User: The target is a flavodoxin-like domain-containing protein from Clostridium.

Target sequence: MKDIAIFVSSLTGNTQKIADAIKMDLEQKDYSVVMQDSCMIMKTLTNAQFYILCFWCRRASLDDDSKKLLAQYKNIPFLAIGTCGHYPDSDYGYKIKKNITEYINEENLCIDVFLSQGAVFPFSTEHRRNLPAHHPHHLDDDGYARHIESQNHPNETDIKNAIDFLNSYLQDSND

Starting minibinder: DDDDDEEPDDDPERVLLIFYLMLRKAKEAGDEGELRRIARSARRWLKRHGMDYLLQQVEKFEN

Predicted starting complex, target first:
Amino acid sequence: MKDIAIFVSSLTGNTQKIADAIKMDLEQKDYSVVMQDSCMIMKTLTNAQFYILCFWCRRASLDDDSKKLLAQYKNIPFLAIGTCGHYPDSDYGYKIKKNITEYINEENLCIDVFLSQGAVFPFSTEHRRNLPAHHPHHLDDDGYARHIESQNHPNETDIKNAIDFLNSYLQDSND
Amino acid sequence: DDDDDEEPDDDPERVLLIFYLMLRKAKEAGDEGELRRIARSARRWLKRHGMDYLLQQVEKFEN
Repeated sequence: MKDIAIFVSSLTGNTQKIADAIKMDLEQKDYSVVMQDSCMIMKTLTNAQFYILCFWCRRASLDDDSKKLLAQYKNIPFLAIGTCGHYPDSDYGYKIKKNITEYINEENLCIDVFLSQGAVFPFSTEHRRNLPAHHPHHLDDDGYARHIESQNHPNETDIKNAIDFLNSYLQDSND
Repeated sequence: DDDDDEEPDDDPERVLLIFYLMLRKAKEAGDEGELRRIARSARRWLKRHGMDYLLQQVEKFEN
């Protein structure tokens, strides 16, 4: 039985970067950690004392592989740590956290949700910028600036904040 | 209207993601031959689909 299980889903590597940093920090603190890709189908469920779901966002919610992972578990407390291309401290970031909380709570228990900005791949940014102005995915000047800022994420500050977020819940494990 | 989702939203954008990931992988591996091969294919695809505005993005991998 491991102290911590980390399930990770990552499309372009943003979430993987955070998950890898979390695993390294936990191992330096002498936790036993197992990290698995969320797309893996298991005959035997992973058994751990604490569960971390590392996700990326699709349609303002969890990616499909994270949803498939959650479907294998029932009544498990999950701490959710993930990435999106939008600003986490925004109405859209709040919407994502709310949707993810509700989704996990359907069959499991959501402890809390941390969201970092992650890089949007540059071909998407320039493609969407070139869409007609009336297109729902056209990037206006604010959207373009947001995509350009995403290239600086996830950075060392984002990783530190994710680690601090996690540790606040590990330190609350008394009683 | 999930503008900032990491997943591509339409069929051309899905092909763009594939080219991006292949270019990044070749660049990180230092495989100049593979990088040139993928870049040529990406440029042909972009030109065929009227996406010359993306040619500069492919060129960034080759510098």

Advisor: Every structure and effect on binding here is a computational prediction, not a measurement.

User: Determine whether binding rises after the binder mutations D10Q, E13V and F61T.

Advisor: No, predicted binding falls sharply, so the starting sequence remains the working design. In helix 1, V13 touches target F121 and H127 but loses E13's hydrogen bond to S124 and salt bridge with R128. In helix 3, T61 only grazes target F123, which F61 rests against. Loop residue 10 stays peripheral. Either loss could matter, but this step cannot separate them.

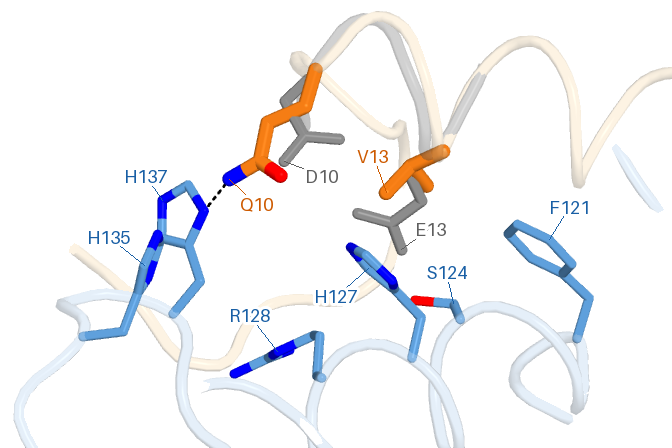
E13V and D10Q near target F121, S124, H127 and R128, with old side chains gray, new ones orange and target residues blue. Dashes in these pictures mark polar contacts in a single prediction; the text counts only contacts that most of the models share.

User: Suppose D2S, E7D and E34R were present. Would this become a poorer binder?

Advisor: No, a better one by prediction, and this becomes the working design. Loop residue D7 keeps the salt bridge with target R58, gives up W56 and adds a backbone hydrogen bond to R128. S2 loses D2's hydrogen bonds to target R59, A60 and Y92, while position 34 in helix 2 stays off the interface. No single mutation can take the credit.

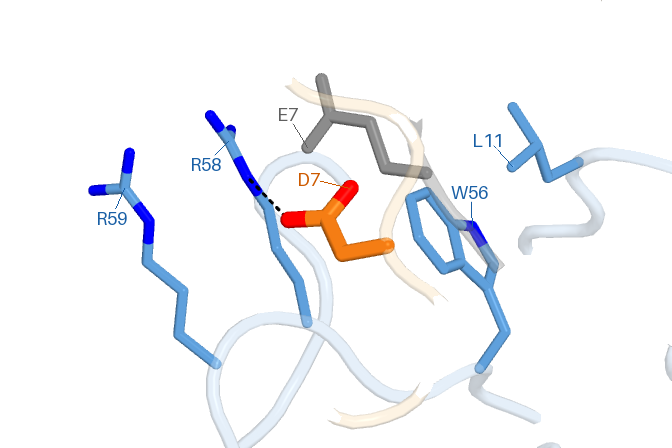
E7D beside target L11, W56, R58 and R59.

User: Do R24Q and E32R make the association less stable?

Advisor: No, modelled stability is about the same, and neither is kept. Q24 in helix 1 only brushes target T12, whose backbone R24 hydrogen-bonds to, suggesting that bond is dispensable. Position 32 makes no lasting contact either way.

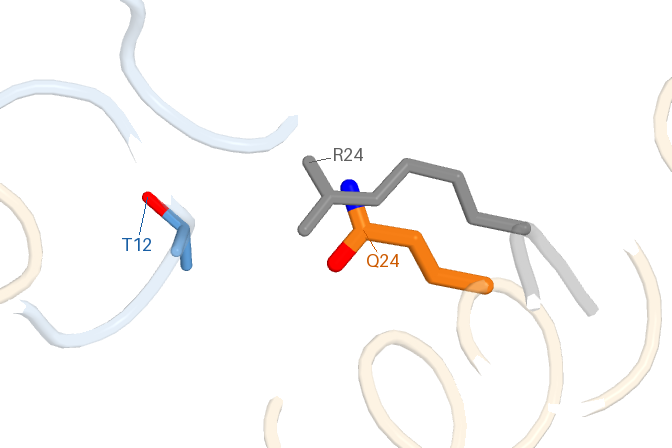
R24Q beside target T12.

User: If the D5I, D9E, L17Y variant were made, would it lose grip?

Advisor: Yes, its predicted grip loosens greatly, so it is dropped. E9 loses the loop salt bridges from D9 to target R58 and R59, and I5 is as marginal as D5. Y17 retains L17's contacts with target L11 and F121, adding T12 and a hydrogen bond to L11's backbone. The lost charge pairing is a plausible cause, though not isolated.

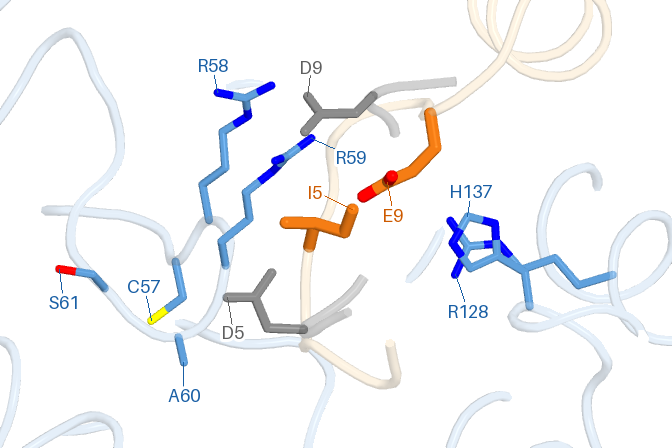
D5I and D9E near target C57, R58 and R59.

User: Is D1S expected to increase affinity?

Advisor: No change is expected, and D1 stays. This terminal residue has no persistent target contact, and serine merely skims target P136.

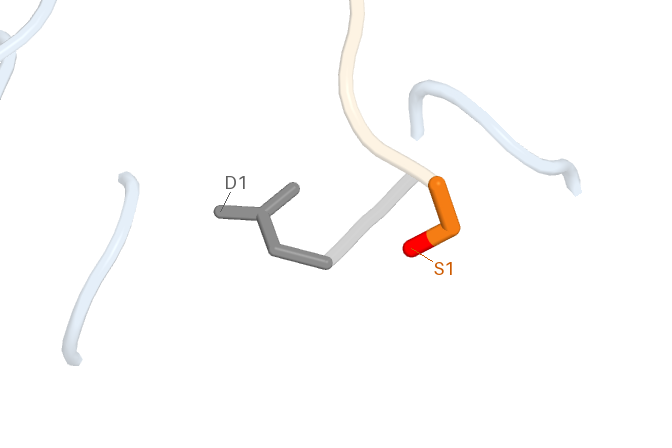
D1S, with the old binder laid onto the new pose and no target residue close enough to draw.

User: Suppose D10T and A42F were introduced. What would happen to binding?

Advisor: It is predicted to weaken, so both are discarded. T10 loses a faint contact with target H137. F42 reaches target F123 from helix 2, where alanine makes no contact, while binder L16 trades F123 for F121. The added ring may crowd L16 out, although D10T could also contribute.

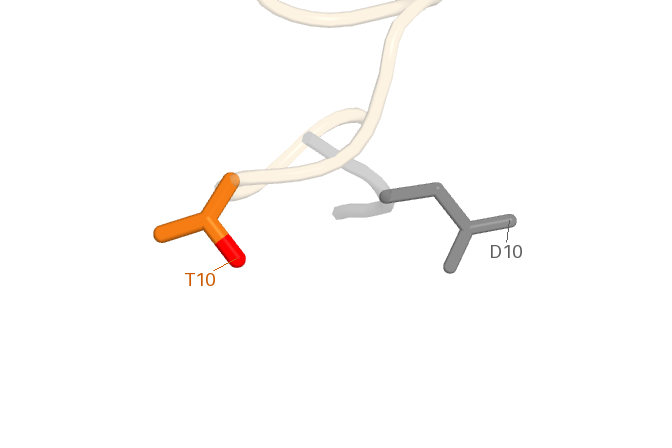
D10T, with the old binder laid onto the new pose and no target residue within drawing range.

User: Determine whether binding rises after Y53L.

Advisor: No, computed binding falls, and Y53 stays. This helix 3 tyrosine lies against target E126, H127 and N130 and hydrogen-bonds to H127. Leucine retains only N130, probably because it lacks the ring's reach and the hydroxyl.

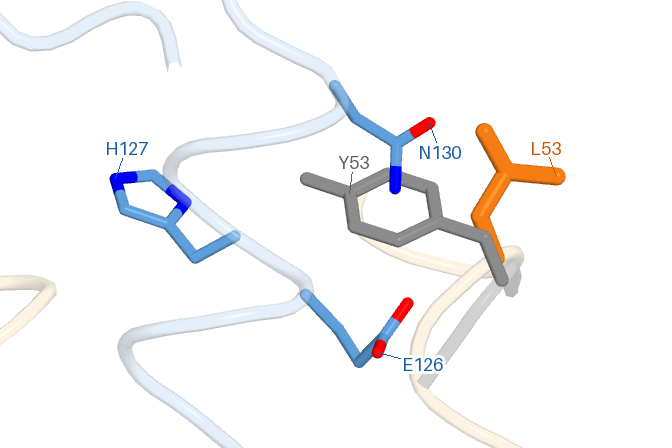
Y53L beside target E126, H127 and N130.

User: Suppose L23M were present. Would the binder be poorer?

Advisor: Yes, the prediction is a poorer one, so L23 stays. Both side chains meet target F123 from helix 1, but with methionine, binder F61 loses its contact with that ring. Leucine's compact, branched shape may fit this shared site better.

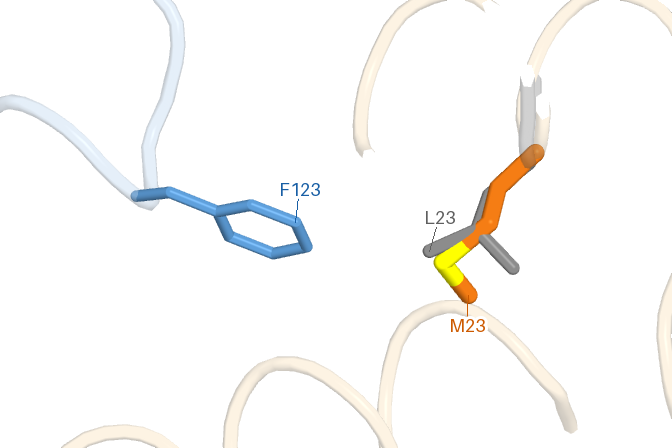
L23M beside target F123.

User: Do D4Q, D7Y and L23Y make the association less stable?

Advisor: Yes, it is modelled as far less stable, with a shifted pose, and none is kept. Y7 leans on target L11 and W56 but loses the R58 salt bridge and the backbone bond to R128. Y23 no longer contacts target F123, and position 4 is marginal before and after. Lost charge pairing and a poor fit at 23 could both contribute.

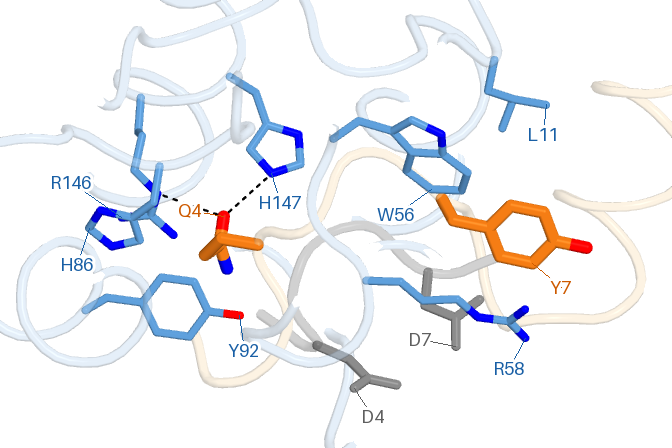
D4Q and D7Y near target L11, W56, R58 and R146, with the old binder laid onto the new pose.

User: If the D11P, E59D variant were made, would it lose grip?

Advisor: No, its predicted grip stays the same, and the working design is unchanged. Neither position 11 in helix 1 nor 59 in helix 3 holds a target contact, before or after.

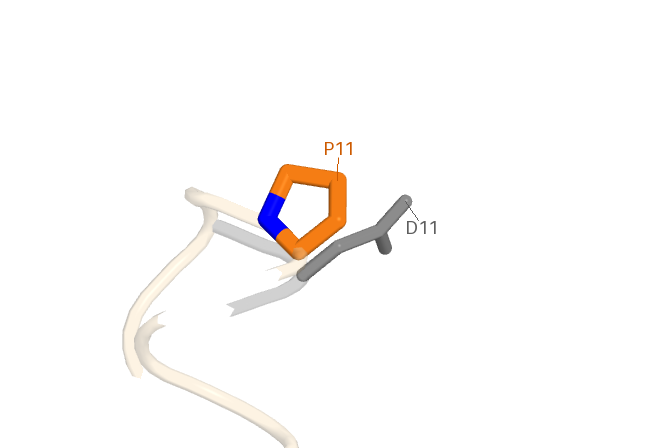
D11P, with no target residue close enough to draw.

User: Is F61M expected to increase affinity?

Advisor: No change is expected, so F61 remains. Methionine rests against target F123 as phenylalanine does, suggesting that a large hydrophobic side chain suffices here.

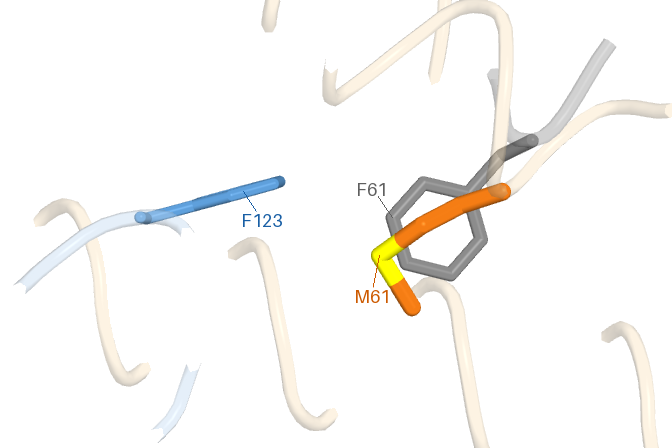
F61M beside target F123.

User: Suppose F19Y were introduced. What would happen to binding?

Advisor: Probably little change, by prediction, and it is not adopted. Either ring in helix 1 only grazes target F123, and the hydroxyl gains no target partner.

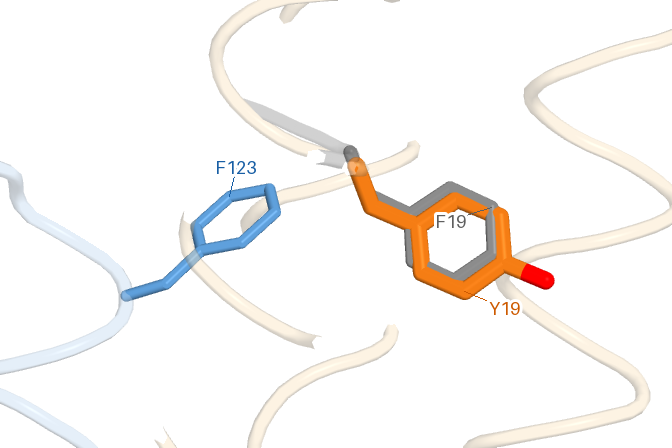
F19Y near target F123.

User: Determine whether binding rises after D11P and R24Q together.

Advisor: Yes, predicted binding rises, giving a new working design. Q24 here keeps R24's hydrogen bond to the backbone of target T12, and position 11 remains out of contact. Binder D3 gains a salt bridge with target R128 and backbone hydrogen bonds to R128 and H147, while D7 loses its bond to R128. Proline at the start of helix 1 might help position the loop, but each mutation appeared earlier in a neutral pair, so the credit is uncertain.

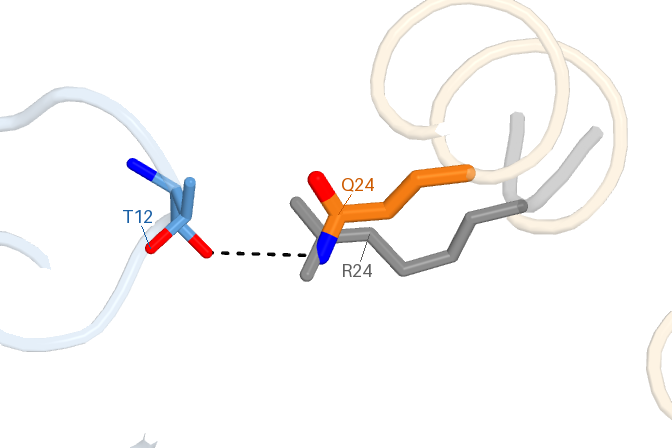
R24Q next to target T12.

User: Suppose L16E were present. Would the binder be poorer?

Advisor: Yes, it is predicted to be far poorer, and L16 stays. Leucine in helix 1 nestles against target F123 and H127, whereas the glutamate variant cannot be placed reliably. Burying a charge against those rings is probably costly.

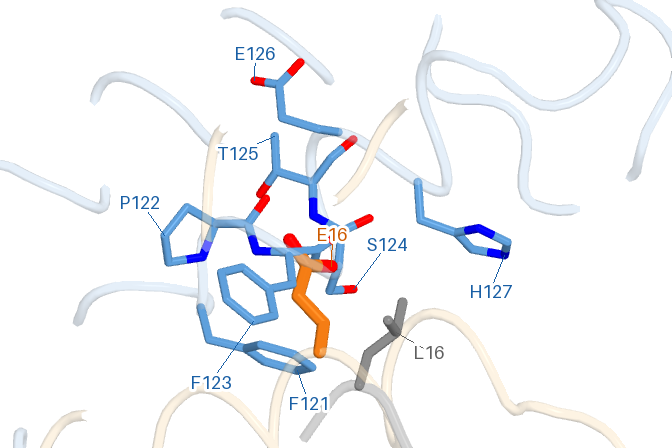
L16E near target F121, F123 and H127, with the variant laid onto the earlier design's pose.

User: Does E13Y make the association less stable?

Advisor: Yes, computed stability drops steeply, so E13 stays. Tyrosine still touches target H127 and R128 but loses the S124 hydrogen bond and R128 salt bridge. Binder D3 also loses hydrogen bonds. Together with the earlier valine variant, this suggests the site needs the carboxylate.

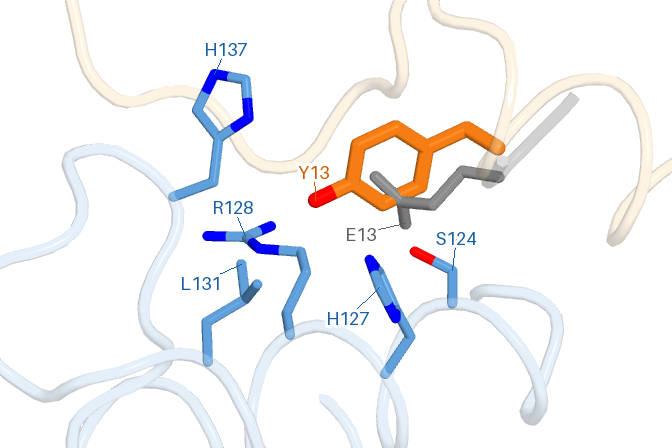
E13Y beside target S124, H127 and R128.

User: If the D7M, L17K variant were made, would it lose grip?

Advisor: Yes, its predicted grip loosens drastically, and it is set aside. No dependable bound arrangement emerges, so the new contacts are unknown. Methionine removes the charge that pairs with target R58, and lysine puts a charge where L17 meets target F121. Either could be responsible.

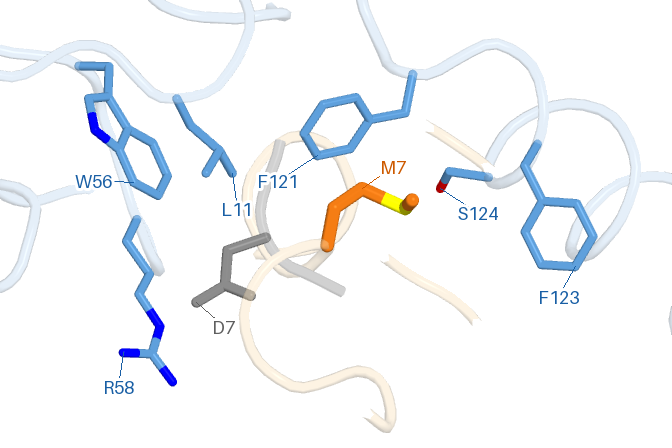
D7M near target L11, W56 and R58.

User: Is P12E expected to increase affinity?

Advisor: Yes, an increase is expected, and it joins the working design. P12 in helix 1 has no lasting target contact and E12 only brushes target H127, so direct contacts explain little. Glutamate may suit the helix's first turn or the nearby basic target surface.

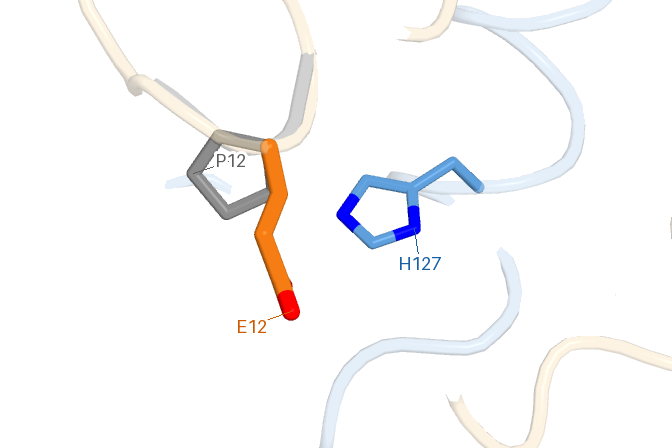
P12E near target H127.

User: Which design is best overall, and what does this target want?

Advisor: The best carries D2S, E7D, D11P, P12E, R24Q and E34R. It is predicted to bind far better than the start, with a confidently modelled interface.

Final sequence: DSDDDEDPDDPEERVLLIFYLMLQKAKEAGDEGRLRRIARSARRWLKRHGMDYLLQQVEKFEN

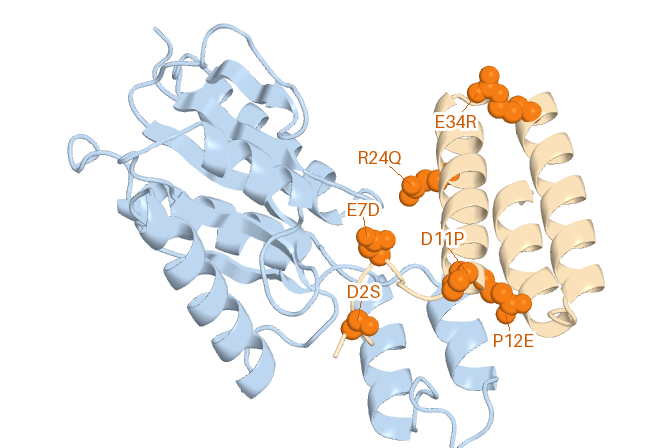
The final complex, with the target pale blue, the binder pale orange and side chains that differ from the start as orange spheres.

The predictions favor a hydrophobic cluster around target F121 and F123, supplied by binder L16, L17, Y20, L23, L54, V58 and F61. Leucine is preferred over the alternatives tried at 16 and 23, while 61 accepts methionine. Y20, L54 and V58 are untested.

They also favor acids facing the target's arginines: binder E13 at S124 and R128, and D7 and D9 at R58 and R59, although the evidence for these two comes from combined mutations. Binder D3 and D4 add modelled salt bridges with target R128 and R146. Tyrosine suits binder position 53, beside target H127, and the best design opens helix 1 with P11 and E12.

The predictions argue against putting charge into the hydrophobic cluster, trading the salt-bridging acids for uncharged side chains, or shrinking Y53. Extra bulk near target F123 also looks risky, since both variants adding a ring at binder position 23 or 42 fare worse.